The target was bacterial holo-[acyl-carrier-protein] synthase.

Target sequence: MIEAVGVDIADVERIRKALDRWGDRFVERTFSRRESEYCRKHRDEAVRFAARFAAKEAFVKCMGSARGIPWNEIELVNDRSGKPRIELSETIRAKLQSRKVRRVHVSVSHTAHHAVAFVVFET

Starting binder sequence: SVEAYPKEMITEATDRESSGILVDFLAENAGEVPKELAEEMLAVFEERPNVNHLVVPVLQLIIDEN

Here is the predicted structure of the unmutated complex.
Amino acid sequence: MIEAVGVDIADVERIRKALDRWGDRFVERTFSRRESEYCRKHRDEAVRFAARFAAKEAFVKCMGSARGIPWNEIELVNDRSGKPRIELSETIRAKLQSRKVRRVHVSVSHTAHHAVAFVVFET
Amino acid sequence: SVEAYPKEMITEATDRESSGILVDFLAENAGEVPKELAEEMLAVFEERPNVNHLVVPVLQLIIDEN
């Protein structure tokens, strides 16, 4: 059963501004090392960072609040087939278990200018 | 109101577009945002629905700088 849905559109240029202003400090605050290593392999890393932020933002919308949720503990990773999935710290996973959420689904798409992510919490 | 410009930003940044403009302002003016104001903004925006939550890590960075 669907417990929550969230959607987000991230502006690539807004992500680029944050990268320009704070560099590694923004990246380390907002993304895991695994995420940043993936994004930095691409010529336009800002697009890849924007996609990951959109996924985190969509996840937070499913949660209902950003309070107490470290952004870098919501990871967008690709499985062996290249399909994106969300991985969570134990603390965040416990919050989902208390709501009886058993699965988290994600889909992501992007252009040069925007990234969109859709997240579903399934009981 | 006689409140400072930053307090109007809290009141007016109530949707994704206006909070995105706030993100732009914070990135451009980070050094001019007092720590206490950034903390107040963070507490508000963490709970505010349908905003651009990029403002959250940006405010955290500003707090860390001060």

All structures and binding effects described here came from computation rather than measurement.

The first candidate carried I21M, E46L and Q60N. In the starting design, which served as the reference, I21 grazed target R14, E46 made backbone hydrogen bonds to target S65 and A66 and lay against R67, and Q60 rested on target R29. The candidate ranked far lower. No reliable binding pose emerged, so the loss could not be traced to any one mutation.

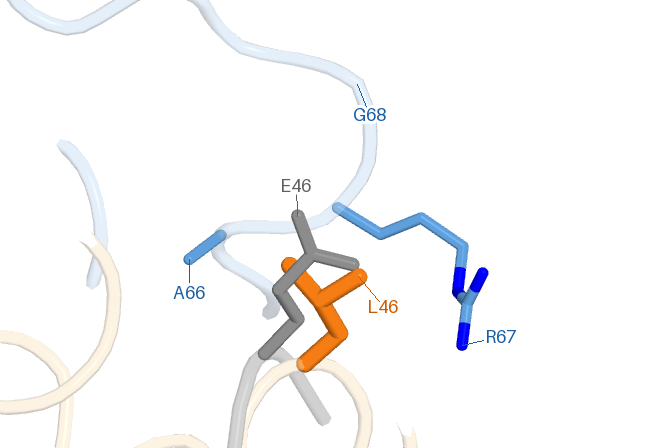
E46L near target A66, R67 and G68, laid onto the reference pose, with the old side chain gray, the new one orange and target residues blue. These views use one predicted model apiece and draw its polar contacts as dashes; a bond that most other predictions lack is treated as absent in the text.

D64E lengthened an acidic side chain in binder helix 4 that formed a salt bridge with target R29. The predicted effect was neutral, and the reference stayed. The glutamate reached both R25 and R29 of the target, but such exposed ion pairs compete with water, which may explain why the addition brought no gain.

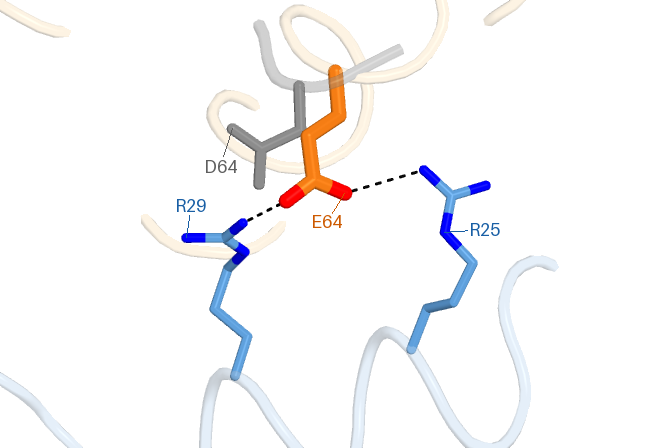
D64E with target R25 and R29.

Next came R16H, V51K and L54W. Binder R16 formed salt bridges with target D8 and E57, V51 brushed target E57, and L54 sat among target R14, I15, F26 and F53. This combination underperformed badly in silico and could not be placed with confidence. Tryptophan may have been too large for the leucine's hydrophobic pocket, although it was not tested alone.

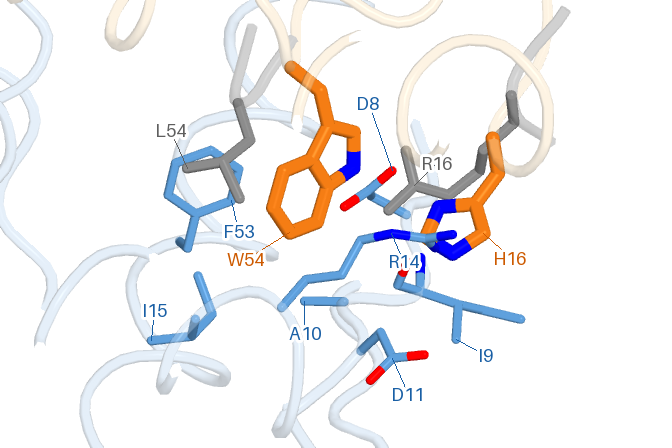
L54W and R16H with target D8, I9, R14, I15 and F53.

Another candidate combined R16E, E46S and E47A. Binder R16 paired with target D8 and E57 but lay near the like-charged K61. In helix 3, E46 bound the target's S65–R67 loop largely through its backbone, while E47 hydrogen-bonded to S65 and paired with R67. The candidate ranked level with the reference and was not kept. E16 gained a salt bridge to target K61 while sitting near the acidic D8, S46 retained the backbone bonds, and A47 made only faint contact. Apparently none of the original side chains was indispensable here, though gains and losses may have cancelled.

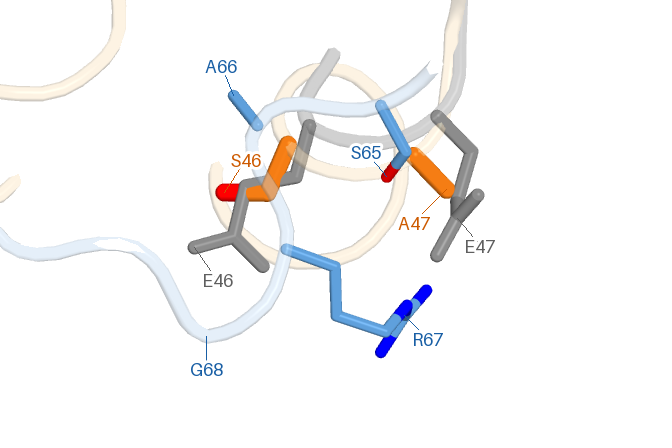
E46S and E47A with target S65, A66, R67 and G68.

A30L enlarged a helix 2 alanine that lay against target W22. It was predicted to destabilize the complex severely, and the model settled on no trustworthy pose. The likely reason was lack of room, since a helix that approaches an aromatic ring closely may accommodate little more than a methyl group.

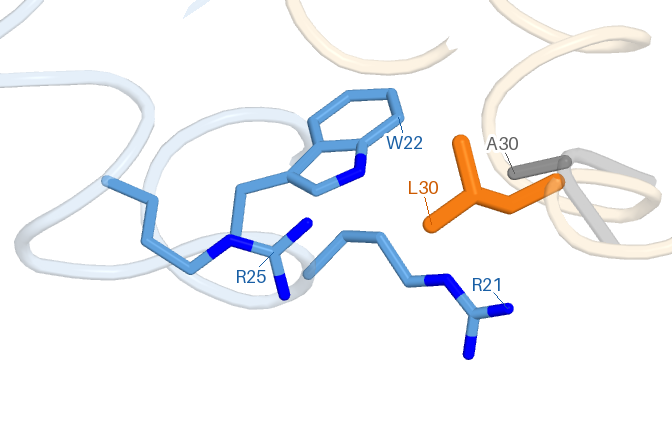
A30L with target R21, W22 and R25.

H53L replaced a helix 4 histidine that touched target E57 and W71 and hydrogen-bonded to E57 through both side chain and backbone. The candidate ranked higher and became the reference. Leucine kept the backbone bond and both packing partners, and also reached target V60. Nearby, binder P49 settled against target K61 and G64, and binder N50 against K61. A nonpolar side chain probably suited the V60 and W71 surface well enough to outweigh the lost hydrogen bond.

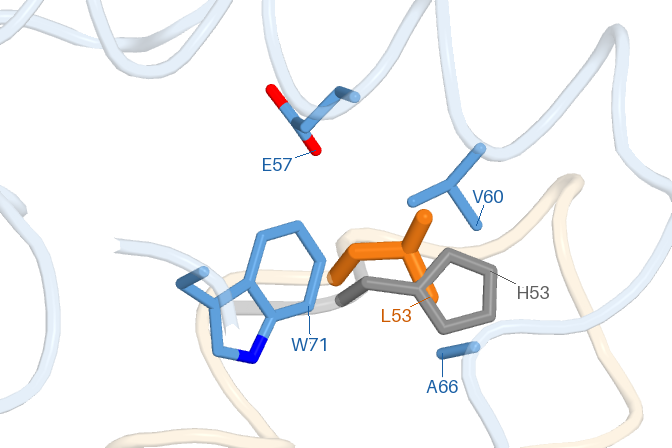
H53L with target E57, V60, A66 and W71.

R16I, A27V and P57I were then tried together. Binder R16 had engaged target D8, I9 and E57, A27 had touched target W22, and P57 had rested on target F53 and W71. The result was inferior by the score. V27 added target R21 and I57 added target F26 and T30, but I16 lost touch with the target. Binder D24 also lost its bridge to target K17, and binder E46 its backbone bonds to the loop. The added packing seemingly failed to repay these polar losses.

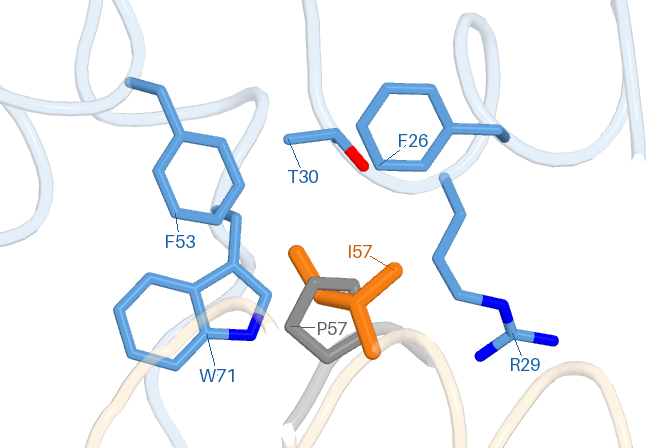
P57I with target F26, R29, T30, F53 and W71.

The following candidate carried T11I, R16E and L53H. Binder T11 had no lasting target contact, R16 paired with target D8 and E57, and L53 lay against target E57, V60 and W71. The predicted effect was strongly negative. I11 remained off the interface, and E16 bridged to target K61 but faced both acids. H53 regained its side-chain hydrogen bond while losing V60, and binder P49 left target K61 and G64. Undoing H53L plausibly cost something, and charge repulsion may have added to it, although R16E had been tolerated in another combination.

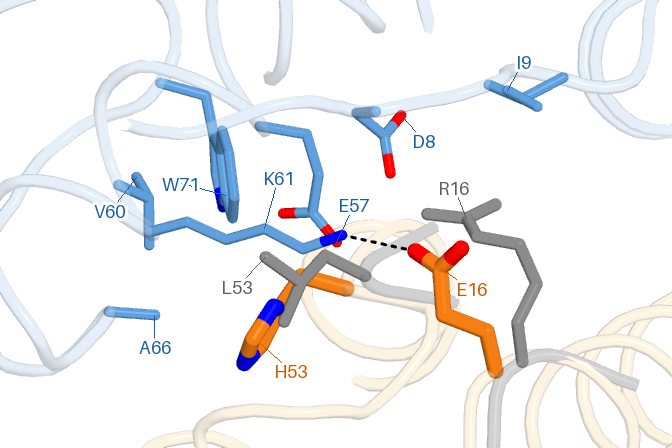
L53H and R16E with target D8, E57, V60, K61 and W71.

R16E appeared again with L53P and P57I. Besides the arginine's salt bridges, this altered L53, with its backbone bond to target E57 and contact with V60, and P57, which touched target F53 and W71. The candidate ranked far below the reference. E16 faced target D8 and E57 with no compensating bridge, P53 lost the backbone bond and V60, and I57 added target F26. Proline has no amide hydrogen to donate, which may have mattered. Binder E46 also lost its backbone bonds, as in the other candidate containing P57I, hinting that this mutation shifted the binder.

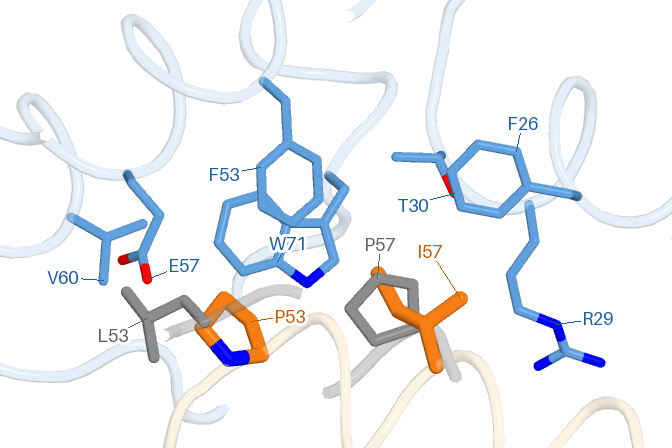
P57I and L53P with target F26, F53, E57, V60 and W71.

G20E, N52L and D64N formed the next set. The backbone of G20 hydrogen-bonded to target R14, loop residue N52 skimmed target R14 and E57, and D64 paired with target R29. In silico, the set underperformed by a wide margin. E20 traded the backbone bond for a salt bridge to R14, L52 pressed against the same arginine, and N64 lost its ion pair. Binder D24 lost its bridge to target K17, and binder A30 left target W22. Crowding around R14 may have displaced helix 2, but the mutations were not separated.

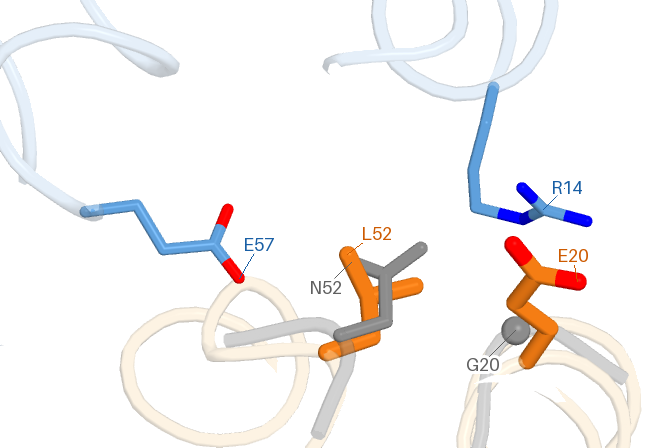
G20E and N52L with target R14 and E57.

One candidate joined D24S, L61F and E65D. Binder D24 bridged to target R14 and K17, L61 nestled among target W22, R25, F26 and R29, and E65 paired with target R21 and hydrogen-bonded to W22. It was far inferior by the score, with no dependable pose. Removing a charge, enlarging a well-packed leucine and shortening an acid's reach were all possible causes.

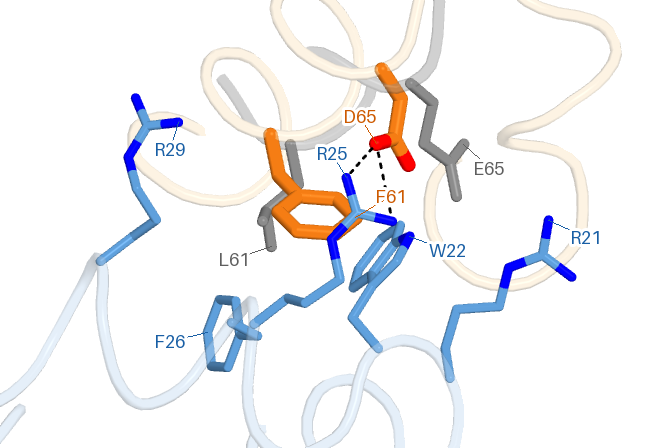
L61F and E65D with target R21, W22, R25, F26 and R29.

E47Y, V56A and L61E followed. Binder E47 had bonded to target S65 and R67, V56 had leaned on target W71, and L61 had covered target W22 and F26 between R25 and R29. A large destabilization of the complex was predicted, and the binder's placement was again uncertain. Despite the neighboring arginines, a charge probably suited the aromatic surface beneath position 61 poorly, though the other mutations may have contributed.

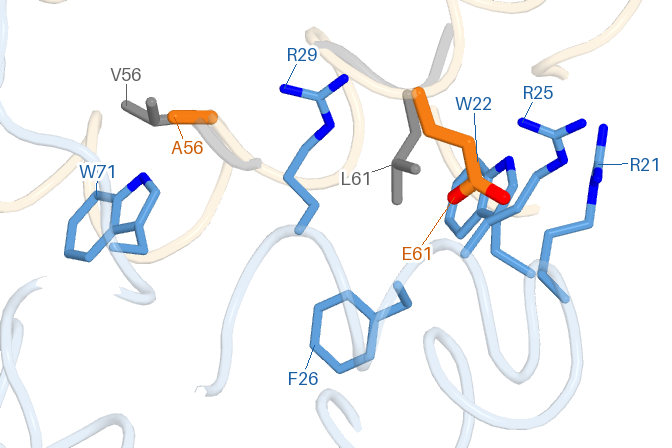
L61E and V56A, laid onto the reference pose, with target W22, R25, F26, R29 and W71.

D24K alone reversed the charge of the helix 2 aspartate that paired with target R14 and K17. It ranked much lower. The lysine still lay against both residues, but the salt bridges were gone and positive charge now faced positive charge. This single mutation gave good evidence that the site favored an acid.

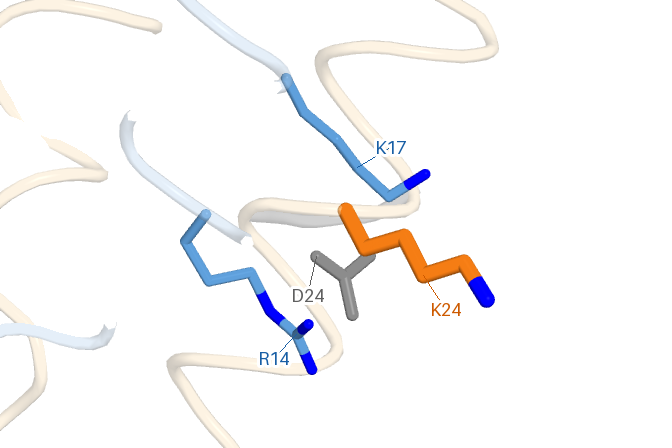
D24K with target R14 and K17.

A27I enlarged another helix 2 alanine that touched target W22. This candidate outperformed the reference in silico and replaced it. Isoleucine kept W22 and extended to target K17, A18 and R21, probably filling space along the target helix, where lysine and arginine offer nonpolar stems. Valine had made a smaller extension here, but its effect could not be separated from the accompanying mutations.

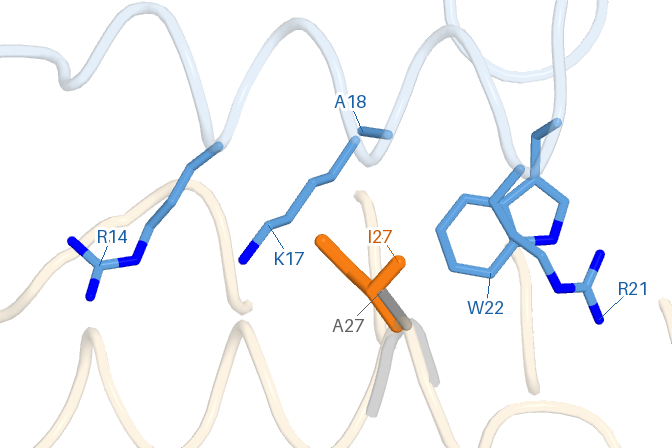
A27I with target K17, A18, R21 and W22.

The next candidate carried E8K and I10M in helix 1 and E32K in helix 2, all at positions without persistent target contacts. The predicted effect was positive, and all three were carried into the new reference. The new side chains also stayed clear of the target, and binder A43 lost a backbone hydrogen bond to target R67. The contacts did not explain the gain.

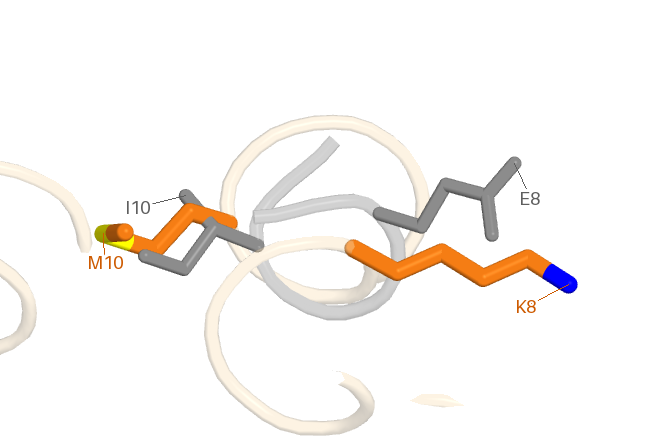
E8K and I10M, with no target residue close enough to be drawn.

A43D placed an acid in helix 3, where the alanine no longer made regular contact with the target. The ranking was essentially unchanged, so the reference stood. D43 formed a salt bridge and a backbone hydrogen bond with target R67. As with D64E, an extra ion pair at the rim seemed to be worth little.

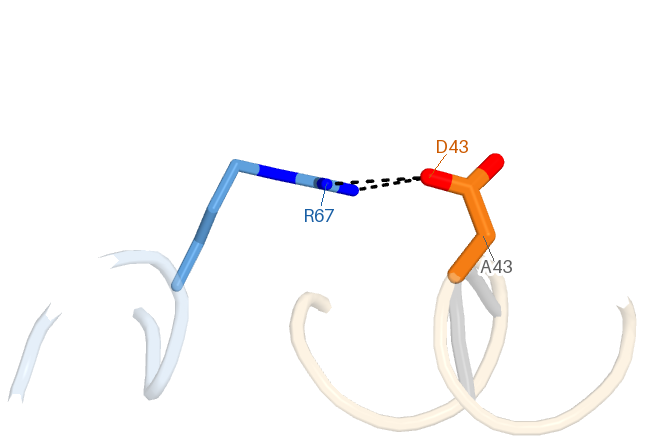
A43D with target R67.

E3V replaced a helix 1 glutamate that lay away from the target. By the score it was neither superior nor inferior, and it was not kept. Valine likewise stayed off the interface, consistent with the lack of effect.

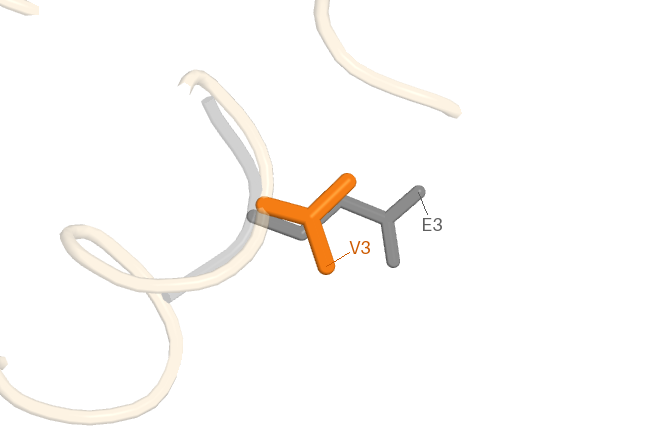
E3V, with no target residue near enough to be shown.

The best design overall carried E8K, I10M, A27I, E32K and H53L. It ranked far higher than the starting design, and its interface was predicted with confidence.

Best design sequence: SVEAYPKKMMTEATDRESSGILVDFLIENAGKVPKELAEEMLAVFEERPNVNLLVVPVLQLIIDEN

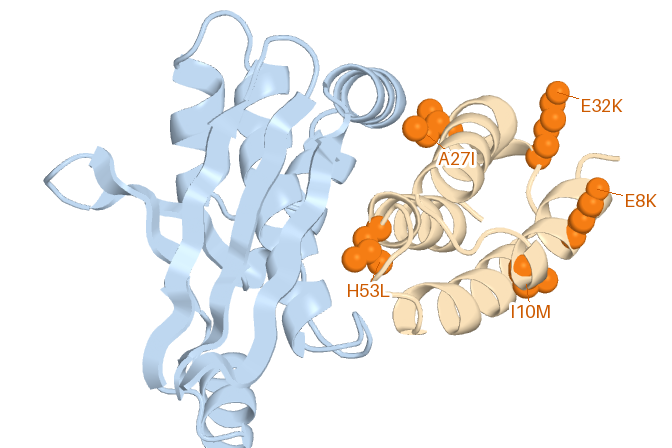
The whole complex, with the target pale blue, the binder pale orange and side chains that differ from the start as orange spheres.

For this target, the predictions favored aliphatic side chains on binder helices 2 and 4. The clearest gains came from leucine at 53, against target V60 and W71, and isoleucine at 27, against target K17, A18, R21 and W22. Binder L54 and L61 covered the hydrophobic surface around target F26, supported by V56 and P57 at target W71 and V58 at target W22. These were best left as they were, although changes to them were tested only in combinations, and V58 not at all.

The predictions also favored an acid at binder position 24, facing target R14 and K17, and a small residue at 30. More tentatively, they supported keeping G20, the acids at 64 and 65 opposite target R29 and R21, and the backbone bonds from position 46 to the target loop. Binder R16 complemented target D8 and E57 but was replaceable in one setting. Extra salt bridges at the rim brought no predicted benefit. The changes to avoid were a positive charge at 24 and bulk at 30 and, on weaker evidence, proline at 53, isoleucine at 57, and aromatic or charged replacements for the leucines at 54 and 61.